# Antibody design against an HTH asnC-type domain-containing protein

Target sequence: MDKTDVIIMNELQKNARCSLKELEAKCFITSPAIAIRINRLEKNGIIKKYQAIVDLPKLDYHVKAFIRLQLDPNLEPDFYQFVSHSAHVLQCDCVTGDYSQLLQVAFSNTGALDSFVNEVSKFGKTSTQIVFSTSVDNRGPKISSENI

Starting Fv, with each chain numbered sequentially: VH: DVQLQESGPSLVKPSQTLSLTCSVTGDSVKSGDWSWIRKFPGNRLEYMGYVNFEGDTSYNPSLKSRISITRDTSKNQYYLDLNSVTTEDTATYYCANFSGEYWGQGTLVTVSA VL: DIVLTQSPATLSVTPGNSVSLSCRASQSVNIYLHWYQQKSHESPRLLIKYASRRMSGIPSRFRGRGRGTRFRLSINSVETEDFGMYFCQQNLEPTTTFGGGTKLEIK

Here is the predicted structure of the unmutated complex.
Amino acid sequence: MDKTDVIIMNELQKNARCSLKELEAKCFITSPAIAIRINRLEKNGIIKKYQAIVDLPKLDYHVKAFIRLQLDPNLEPDFYQFVSHSAHVLQCDCVTGDYSQLLQVAFSNTGALDSFVNEVSKFGKTSTQIVFSTSVDNRGPKISSENI
Amino acid sequence: DVQLQESGPSLVKPSQTLSLTCSVTGDSVKSGDWSWIRKFPGNRLEYMGYVNFEGDTSYNPSLKSRISITRDTSKNQYYLDLNSVTTEDTATYYCANFSGEYWGQGTLVTVSA
Amino acid sequence: DIVLTQSPATLSVTPGNSVSLSCRASQSVNIYLHWYQQKSHESPRLLIKYASRRMSGIPSRFRGRGRGTRFRLSINSVETEDFGMYFCQQNLEPTTTFGGGTKLEIK
């Protein structure tokens, strides 16, 4: 991966609908050359997928929360299946510390969140933090082109 | 402790809607995931779909245009509706929880003119 | 869809002998493969969940193994009560599927 690939990836992270012509202006190579590089980045899995990021409150998701869970080891398969089938789990990470799982979830109201927390509590001890505001939302990192 | 029981007609005419009820005791329909499965003559099982604790559904793609699974948490029941049935829908229908630990006794539904 | 292929379709055995039933998935289901027994005029009975976890009350002669795409159910010293249909099921994906079944019958 070279400096040109870094520019392409950083621009696509800002706007995935960026045209090949716009990328030409930043990369100083032709549109066909950029298309070949993008295809290579997709084929080798550096670009995993393209996904729209939506405004949750405008879609009636007014409550975002983090749920920490100390997962009972005997219930791991049950838990991973539960979260993979849930429409309201945005992310689930295995973490260190006093809890082993960290869920990010979104719901229309606190009653729906409460029902979900009750179901999660079947898998172990939980601690819930409701989000008041988000100063930096989900985004990729700025990729470095150092040592080119 | 947890018991499921199917109820509904044993005979349905072609092109009509097959409607079945599963009554749940010993657990709340509100707090679990609940399935419908059927067994054809010849001992083939087909998973039809489920409704989860949030009320969201997942259906077998081969049935997706014809199937509906709903629930009534106040009656502690959930339901199967299968539209536009044919003789090929003749089967024993079971309700079960998603994990497969609890099953109803099954009800034979024959689709015949 | 994930297709589960069970073999053999029919397995004839003399009580006391041991058998092994096969279930193969068209793509990996990790450990989310479960085994059911169904006797005549009964509802399916969950024997083994997550490939190898025997359900409470299931005799120790039933053992499951496998991960990914290849799974087996072993029955050591088959008893007369064991005859019937055996099904594998995957529920890794929301589109849950069953195998075609293996009939275990007396030889």
């Amino acid at each position: 991966m070279d400096k040109t690939d870094v520019i392409i990836m950083n621009e696509l992270q800002k706007n995935a609908r960026c045209s090949l012509k716009e990328l030409e202006a930043k990369c100083f190579i032709t549109s066909p050359a950029i298309a070949i590089r993008i295809n290579r980045l997709e084929k080798n899995g550096i670009i995993k997928k393209y996904q729209a990021i939506v405004d949750l409150p405008k879609l009636d998701y007014h409550v975002k929360a983090f749920i920490r869970l100390q997962l009972d080891p005997n219930l791991e398969p049950d838990f991973y299946q539960f979260v993979s089938h849930s429409a309201h789990v945005l992310q689930c990470d295995c973490v260190t510390g006093d809890y082993s799982q960290l869920l990010q979830v979104a719901f229309s109201n606190t009653g729906a969140l409460d029902s979900f927390v009750n179901e999660v509590s079947k898998f172990g001890k939980t601690s819930t933090q409701i989000v008041f505001s988000t100063s930096v939302d989900n985004r990729g990192p700025k990729i470095s082109s150092e040592n080119i | 402790d947890v018991q499921l029981q199917e109820s509904g007609p044993s005979l349905v005419k072609p092109s009509q809607t097959l409607s079945l009820t599963c009554s749940v005791t010993g657990d709340s329909v509100k707090s679990g995931d609940w399935s419908w499965i059927r067994k054809f003559p010849g001992n083939r099982l087909e998973y039809m779909g489920y409704v989860n604790f949030e009320g969201d559904t997942s259906y077998n793609p081969s049935l997706k245009s014809r199937i509906s699974i709903t629930r009534d948490t106040s009656k502690n029941q959930y339901y199967l509706d299968l539209n536009s049935v044919t003789t090929e829908d003749t089967a024993t229908y079971y309700c079960a929880n998603f994990s497969g630990e609890y099953w109803g006794q099954g009800t034979l539904v024959t689709v015949s003119a | 869809d994930i297709v589960l292929t069970q073999s053999p379709a029919t397995l004839s055995v003399t009580p006391g002998n041991s058998v092994s039933l096969s279930c193969r998935a068209s793509q990996s289901v990790n450990i989310y493969l479960h085994w059911y027994q169904q006797k005549s005029h009964e509802s399916p009975r969950l024997l083994i969940k997550y490939a190898s976890r025997r359900m409470s009350g299931i005799p120790s002669r039933f053992r499951g193994r496998g991960r990914g795409t290849r799974f087996r159910l072993s029955i050591n010293s088959v008893e007369t009560e064991d005859f019937g249909m055996y099904f594998c099921q995957q529920n890794l994906e929301p589109t849950t599927t069953f195998g075609g079944g293996t009939k275990l019958e007396i030889k």

All structures and binding effects here are inferred by computation, not observed in experiments.

## 1. Heavy D33R and E54L, light T95N

Do these replacements together favour binding or disfavour it?

Prediction: They strongly disfavour it, so the starting design remains the parent. Heavy E54 in CDR-H2 rests against target H88, while heavy D33 and light T95 have no lasting contacts. The variant cannot be reliably placed on the target, and no single replacement can be blamed.

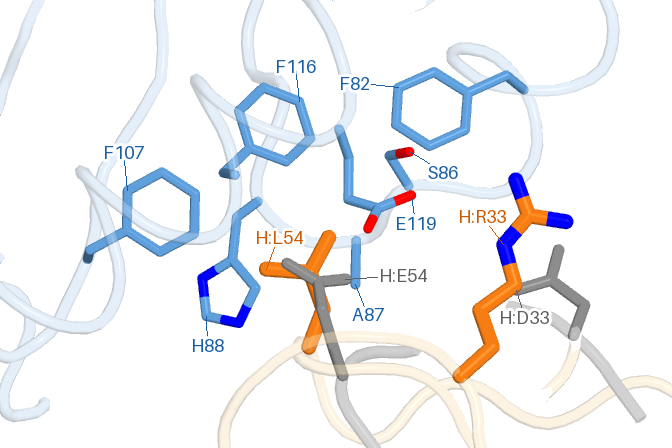
Heavy E54L and D33R, with old side chains gray, new ones orange, and target residues including F82, H88 and F107 blue. Here and below, any dashes link polar atoms that lie close in one sampled model; a bond that most other predictions lack is treated as absent in the text.

## 2. Heavy F53P

Is heavy F53P harmful or helpful?

Prediction: Very harmful, apparently, and it is dropped. This CDR-H2 phenylalanine lies against target F82, F116 and E119. Proline removes the aromatic ring and constrains the backbone, either of which could explain why no convincing complex emerges.

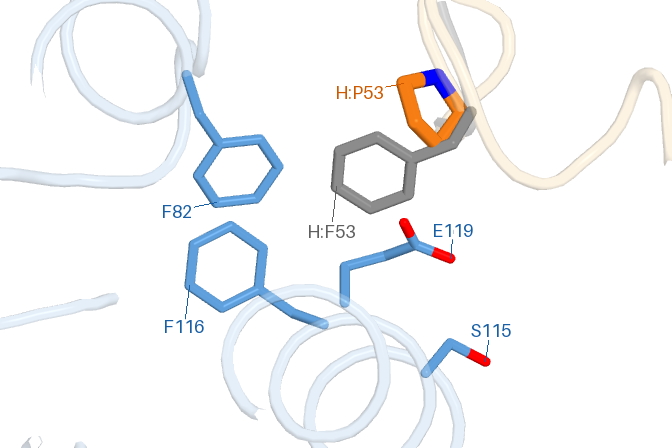
Heavy F53P beside target F82, S115, F116 and E119.

## 3. Light Y32D, N91T and P94D

How would binding shift if the antibody took on these replacements?

Prediction: It would likely weaken greatly, so the parent stays. Light Y32 contacts target P77 and Q81, light N91 hydrogen-bonds to target Q81, and light P94 leans on target H85. The variant's position is uncertain. Trading packing rings for carboxylates, which are costly to bury, may be responsible.

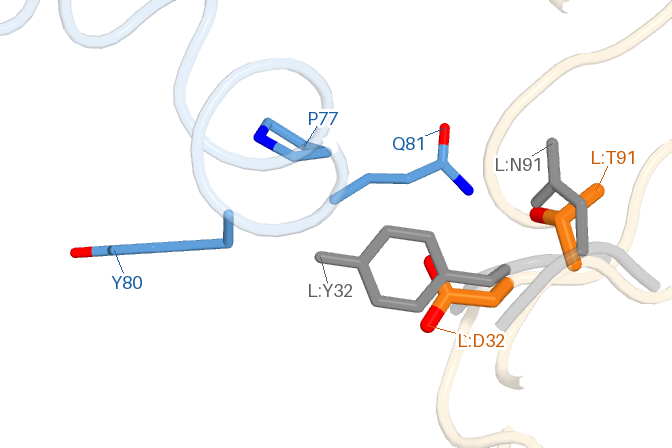
Light Y32D and N91T overlaid on the parent's pose, near target P77, Y80 and Q81.

## 4. Light Y32F

Does the light Y32F variant gain or lose affinity compared with the parent?

Prediction: It loses a great deal and is discarded. Besides packing, this CDR-L1 tyrosine hydrogen-bonds to the backbone of target P77. Phenylalanine keeps the ring yet gives no dependable binding mode, suggesting that the hydroxyl matters.

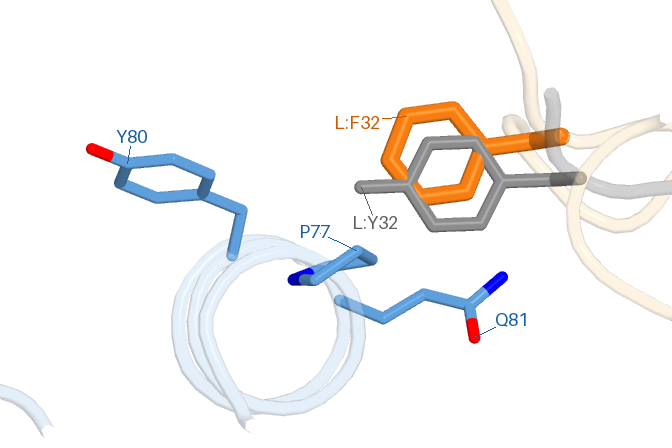
Light Y32F beside target P77, Y80 and Q81.

## 5. Heavy E54D, light Y50S and N91D

Is this variant a stronger binder?

Prediction: No, it is far weaker, and the parent stands. Light Y50 in CDR-L2 covers target P77 and D78 and hydrogen-bonds to the latter; serine may be too short for either role. The aspartates could also disturb contacts with target H88 and Q81. Without a reliable complex, these explanations remain tentative.

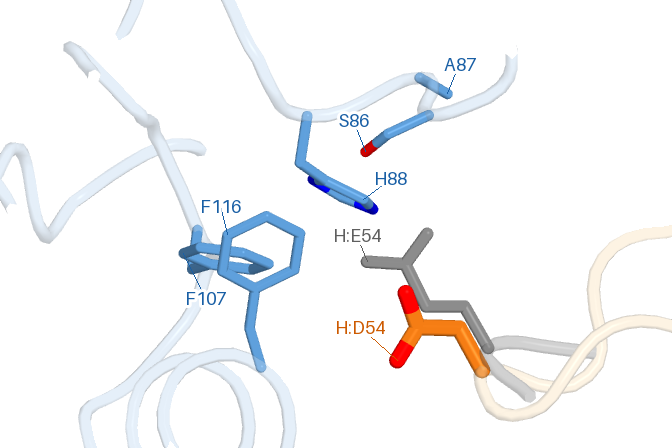
Heavy E54D overlaid on the parent's pose, near target H88, F107 and F116.

## 6. Heavy D33Y

Is there any binding benefit from heavy D33Y?

Prediction: Yes, and this variant becomes the parent. The CDR-H1 aspartate has no steady partner, whereas tyrosine packs against target F82 and H85, whose rings plausibly suit an aromatic neighbour. Nearby, the heavy G32 backbone gains a hydrogen bond to target E119, and heavy F53 reaches target S115, although light P94 loses its packing against target H85.

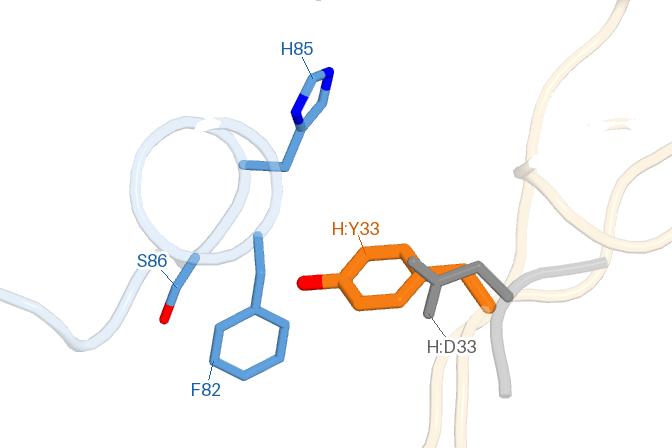
Heavy D33Y beside target F82, H85 and S86.

## 7. Heavy D56E

Does heavy D56E favour binding or disfavour it?

Prediction: Neither, it seems, so the parent keeps aspartate. Heavy D56 in CDR-H2 only grazes target H88, while the longer glutamate hydrogen-bonds to it. That bond may merely replace bonds to water.

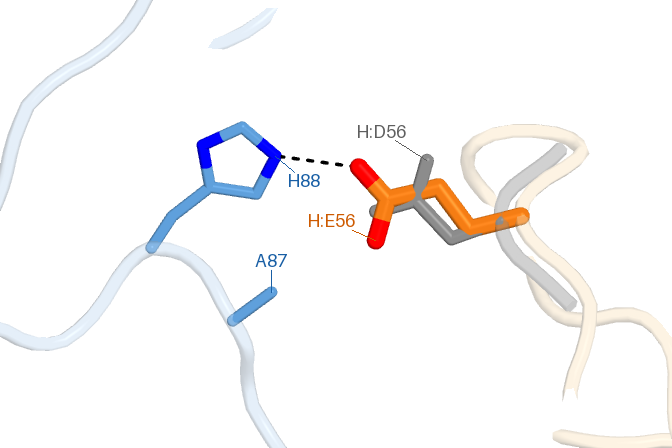
Heavy D56E beside target A87 and H88.

## 8. Heavy E54R and D56N, light I31V

Is this combination harmful or helpful?

Prediction: Very harmful, apparently, and it is set aside. In the parent, heavy E54 brushes target H88, F107 and F116, heavy D56 skims target H88, and light I31 sits against target P77. The variant has no trustworthy placement. Arginine may suit the aromatic patch poorly and valine may pack less fully, but their effects cannot be separated.

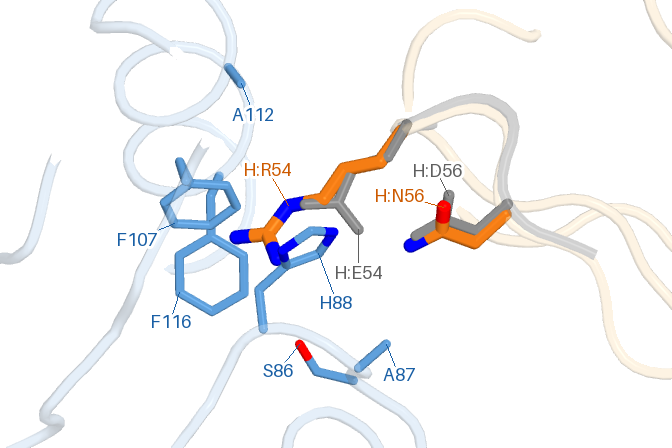
Heavy E54R and D56N overlaid on the parent's pose, near target H88, F107 and F116.

## 9. Heavy E54L

How would binding shift if the antibody took on heavy E54L alone?

Prediction: It would probably strengthen, and the replacement is carried forward. Where glutamate makes only glancing contact, leucine settles against target H88, F107 and A112. This largely nonpolar patch seems to prefer hydrocarbon to charge. Variant 1 also contains this leucine, so its result probably reflects the accompanying replacements or the different parent.

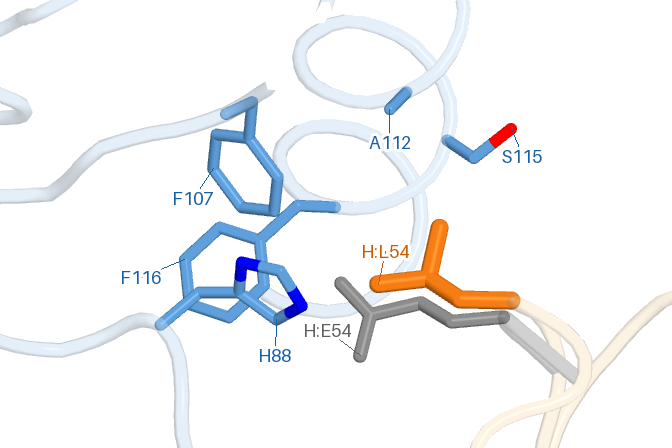
Heavy E54L beside target H88, F107 and A112.

## 10. Heavy D56E, light N91T and L92K

Does this variant gain or lose affinity compared with the parent?

Prediction: It gains affinity and becomes the parent. In CDR-L3, light T91 preserves asparagine's side-chain hydrogen bond to target Q81 and backbone bond to target H85, but not its backbone bond to target Q81. Light K92, like leucine, scarcely meets target H85. Heavy D56 already hydrogen-bonds to target H88 in the preceding design, and glutamate does likewise. Heavy F98 loses its packing against target Q81. These contacts do not explain the gain, which belongs to the set as a whole.

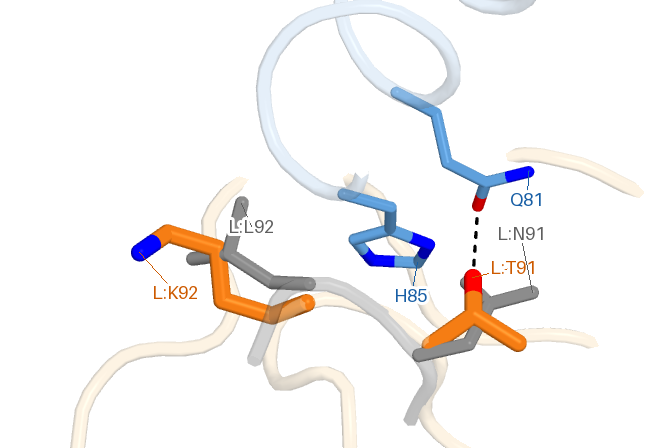
Light N91T and L92K beside target Q81 and H85.

## 11. Heavy L54G

Is the heavy L54G variant a stronger binder?

Prediction: No, it is weaker, so leucine stays. Glycine has no side chain to meet target F107 and A112. Heavy F53 also slips off target F82, and light Y32 loses its hydrogen bond to target P77, suggesting that leucine helps seat the wider interface.

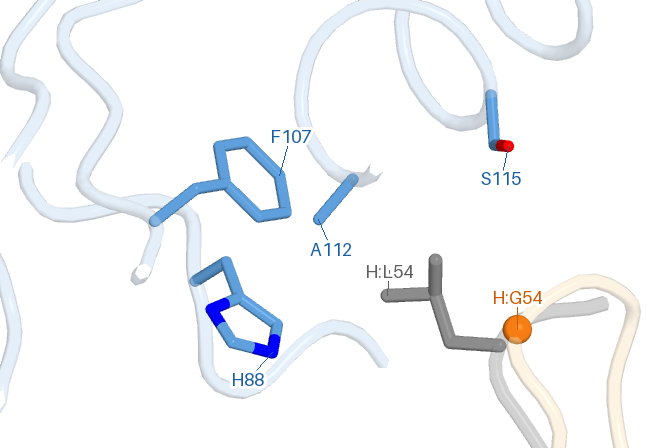
Heavy L54G beside target H88, F107 and A112.

## 12. Heavy Y50H and L54D, light Y32E

Is there any binding benefit from these replacements?

Prediction: None. They are a major liability and are dropped. Heavy Y50 only brushes target H85, but the other replacements put negative charges where heavy L54 meets target F107 and A112 and where light Y32 holds target P77 and Q81. That mismatch may explain the lack of a credible complex.

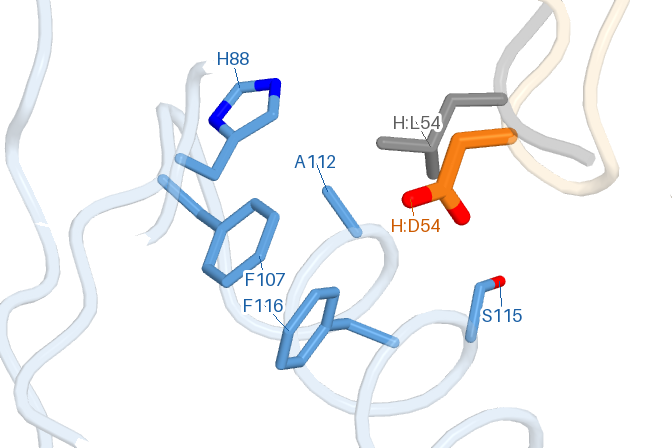
Heavy L54D overlaid on the parent's pose, near target H88, F107 and A112.

## 13. Heavy F53N

Does heavy F53N favour binding or disfavour it?

Prediction: It disfavours it, so phenylalanine stays. Asparagine hydrogen-bonds to target S115 and still contacts target E119, but gives up target F82 and F116. The polar bond apparently cannot repay the lost aromatic packing.

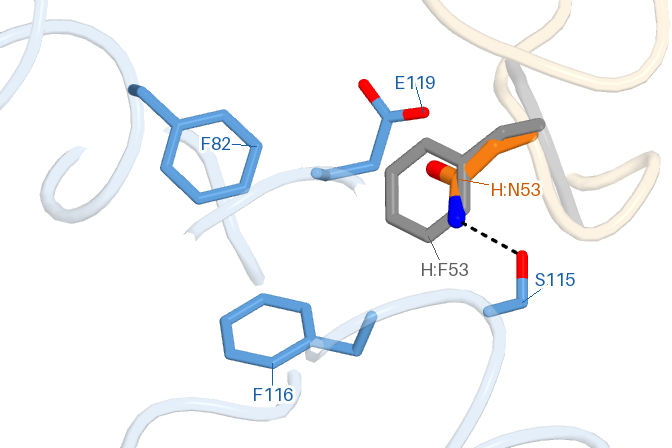
Heavy F53N beside target F82, S115, F116 and E119.

## 14. Heavy K30T

Is heavy K30T harmful or helpful?

Prediction: Neither, apparently, and the parent is retained. This CDR-H1 lysine makes no persistent contact, and threonine only just reaches target E119, so the position seems peripheral.

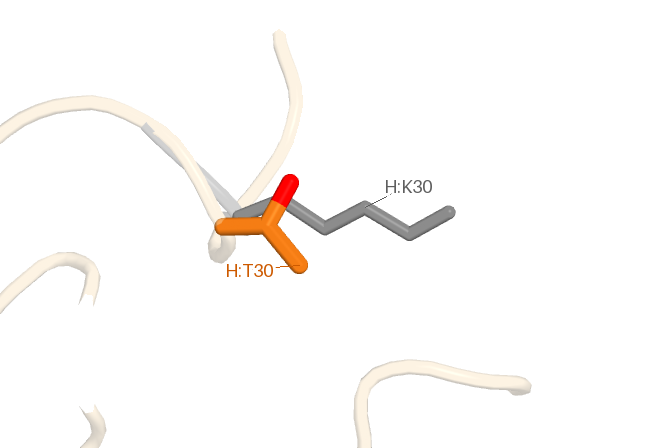
Heavy K30T, with no target residue close enough to draw.

## What this target wants

The best design carries heavy D33Y, E54L and D56E with light N91T and L92K. It is predicted to bind far better than the start, through a confidently modelled interface.

Final sequence: VH: DVQLQESGPSLVKPSQTLSLTCSVTGDSVKSGYWSWIRKFPGNRLEYMGYVNFLGETSYNPSLKSRISITRDTSKNQYYLDLNSVTTEDTATYYCANFSGEYWGQGTLVTVSA VL: DIVLTQSPATLSVTPGNSVSLSCRASQSVNIYLHWYQQKSHESPRLLIKYASRRMSGIPSRFRGRGRGTRFRLSINSVETEDFGMYFCQQTKEPTTTFGGGTKLEIK

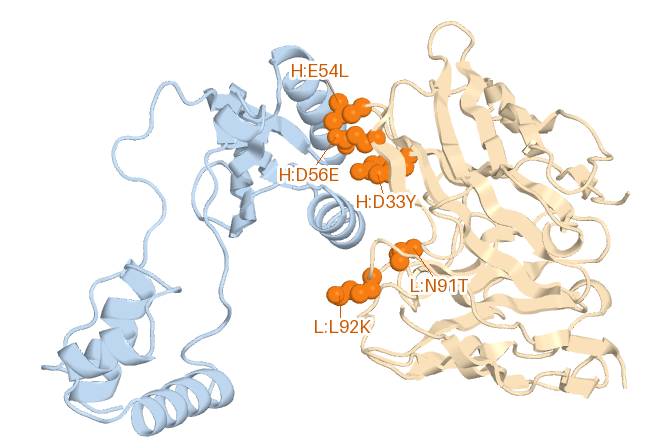
The final complex, with the target pale blue, the antibody pale orange and side chains that differ from the start as orange spheres.

On the heavy chain, the predictions favour aromatic and nonpolar packing: Y33 against target F82, F53 against target F82 and F116, and L54 against target F107 and A112.

On the light chain, they favour tyrosine at position 32, with its hydroxyl bonded to the backbone of target P77. The modelled interface also uses light Y50 and R53 to engage target D78, and light T91 to hydrogen-bond to target Q81 and H85, although none of these is tested alone.

The predictions argue against removing the heavy F53 ring, the heavy L54 side chain or the light Y32 hydroxyl. Charges at heavy 33 and 54 or light 32 also look unfavourable, though much of that evidence comes from combined replacements. An added hydrogen bond alone does not ensure better predicted binding.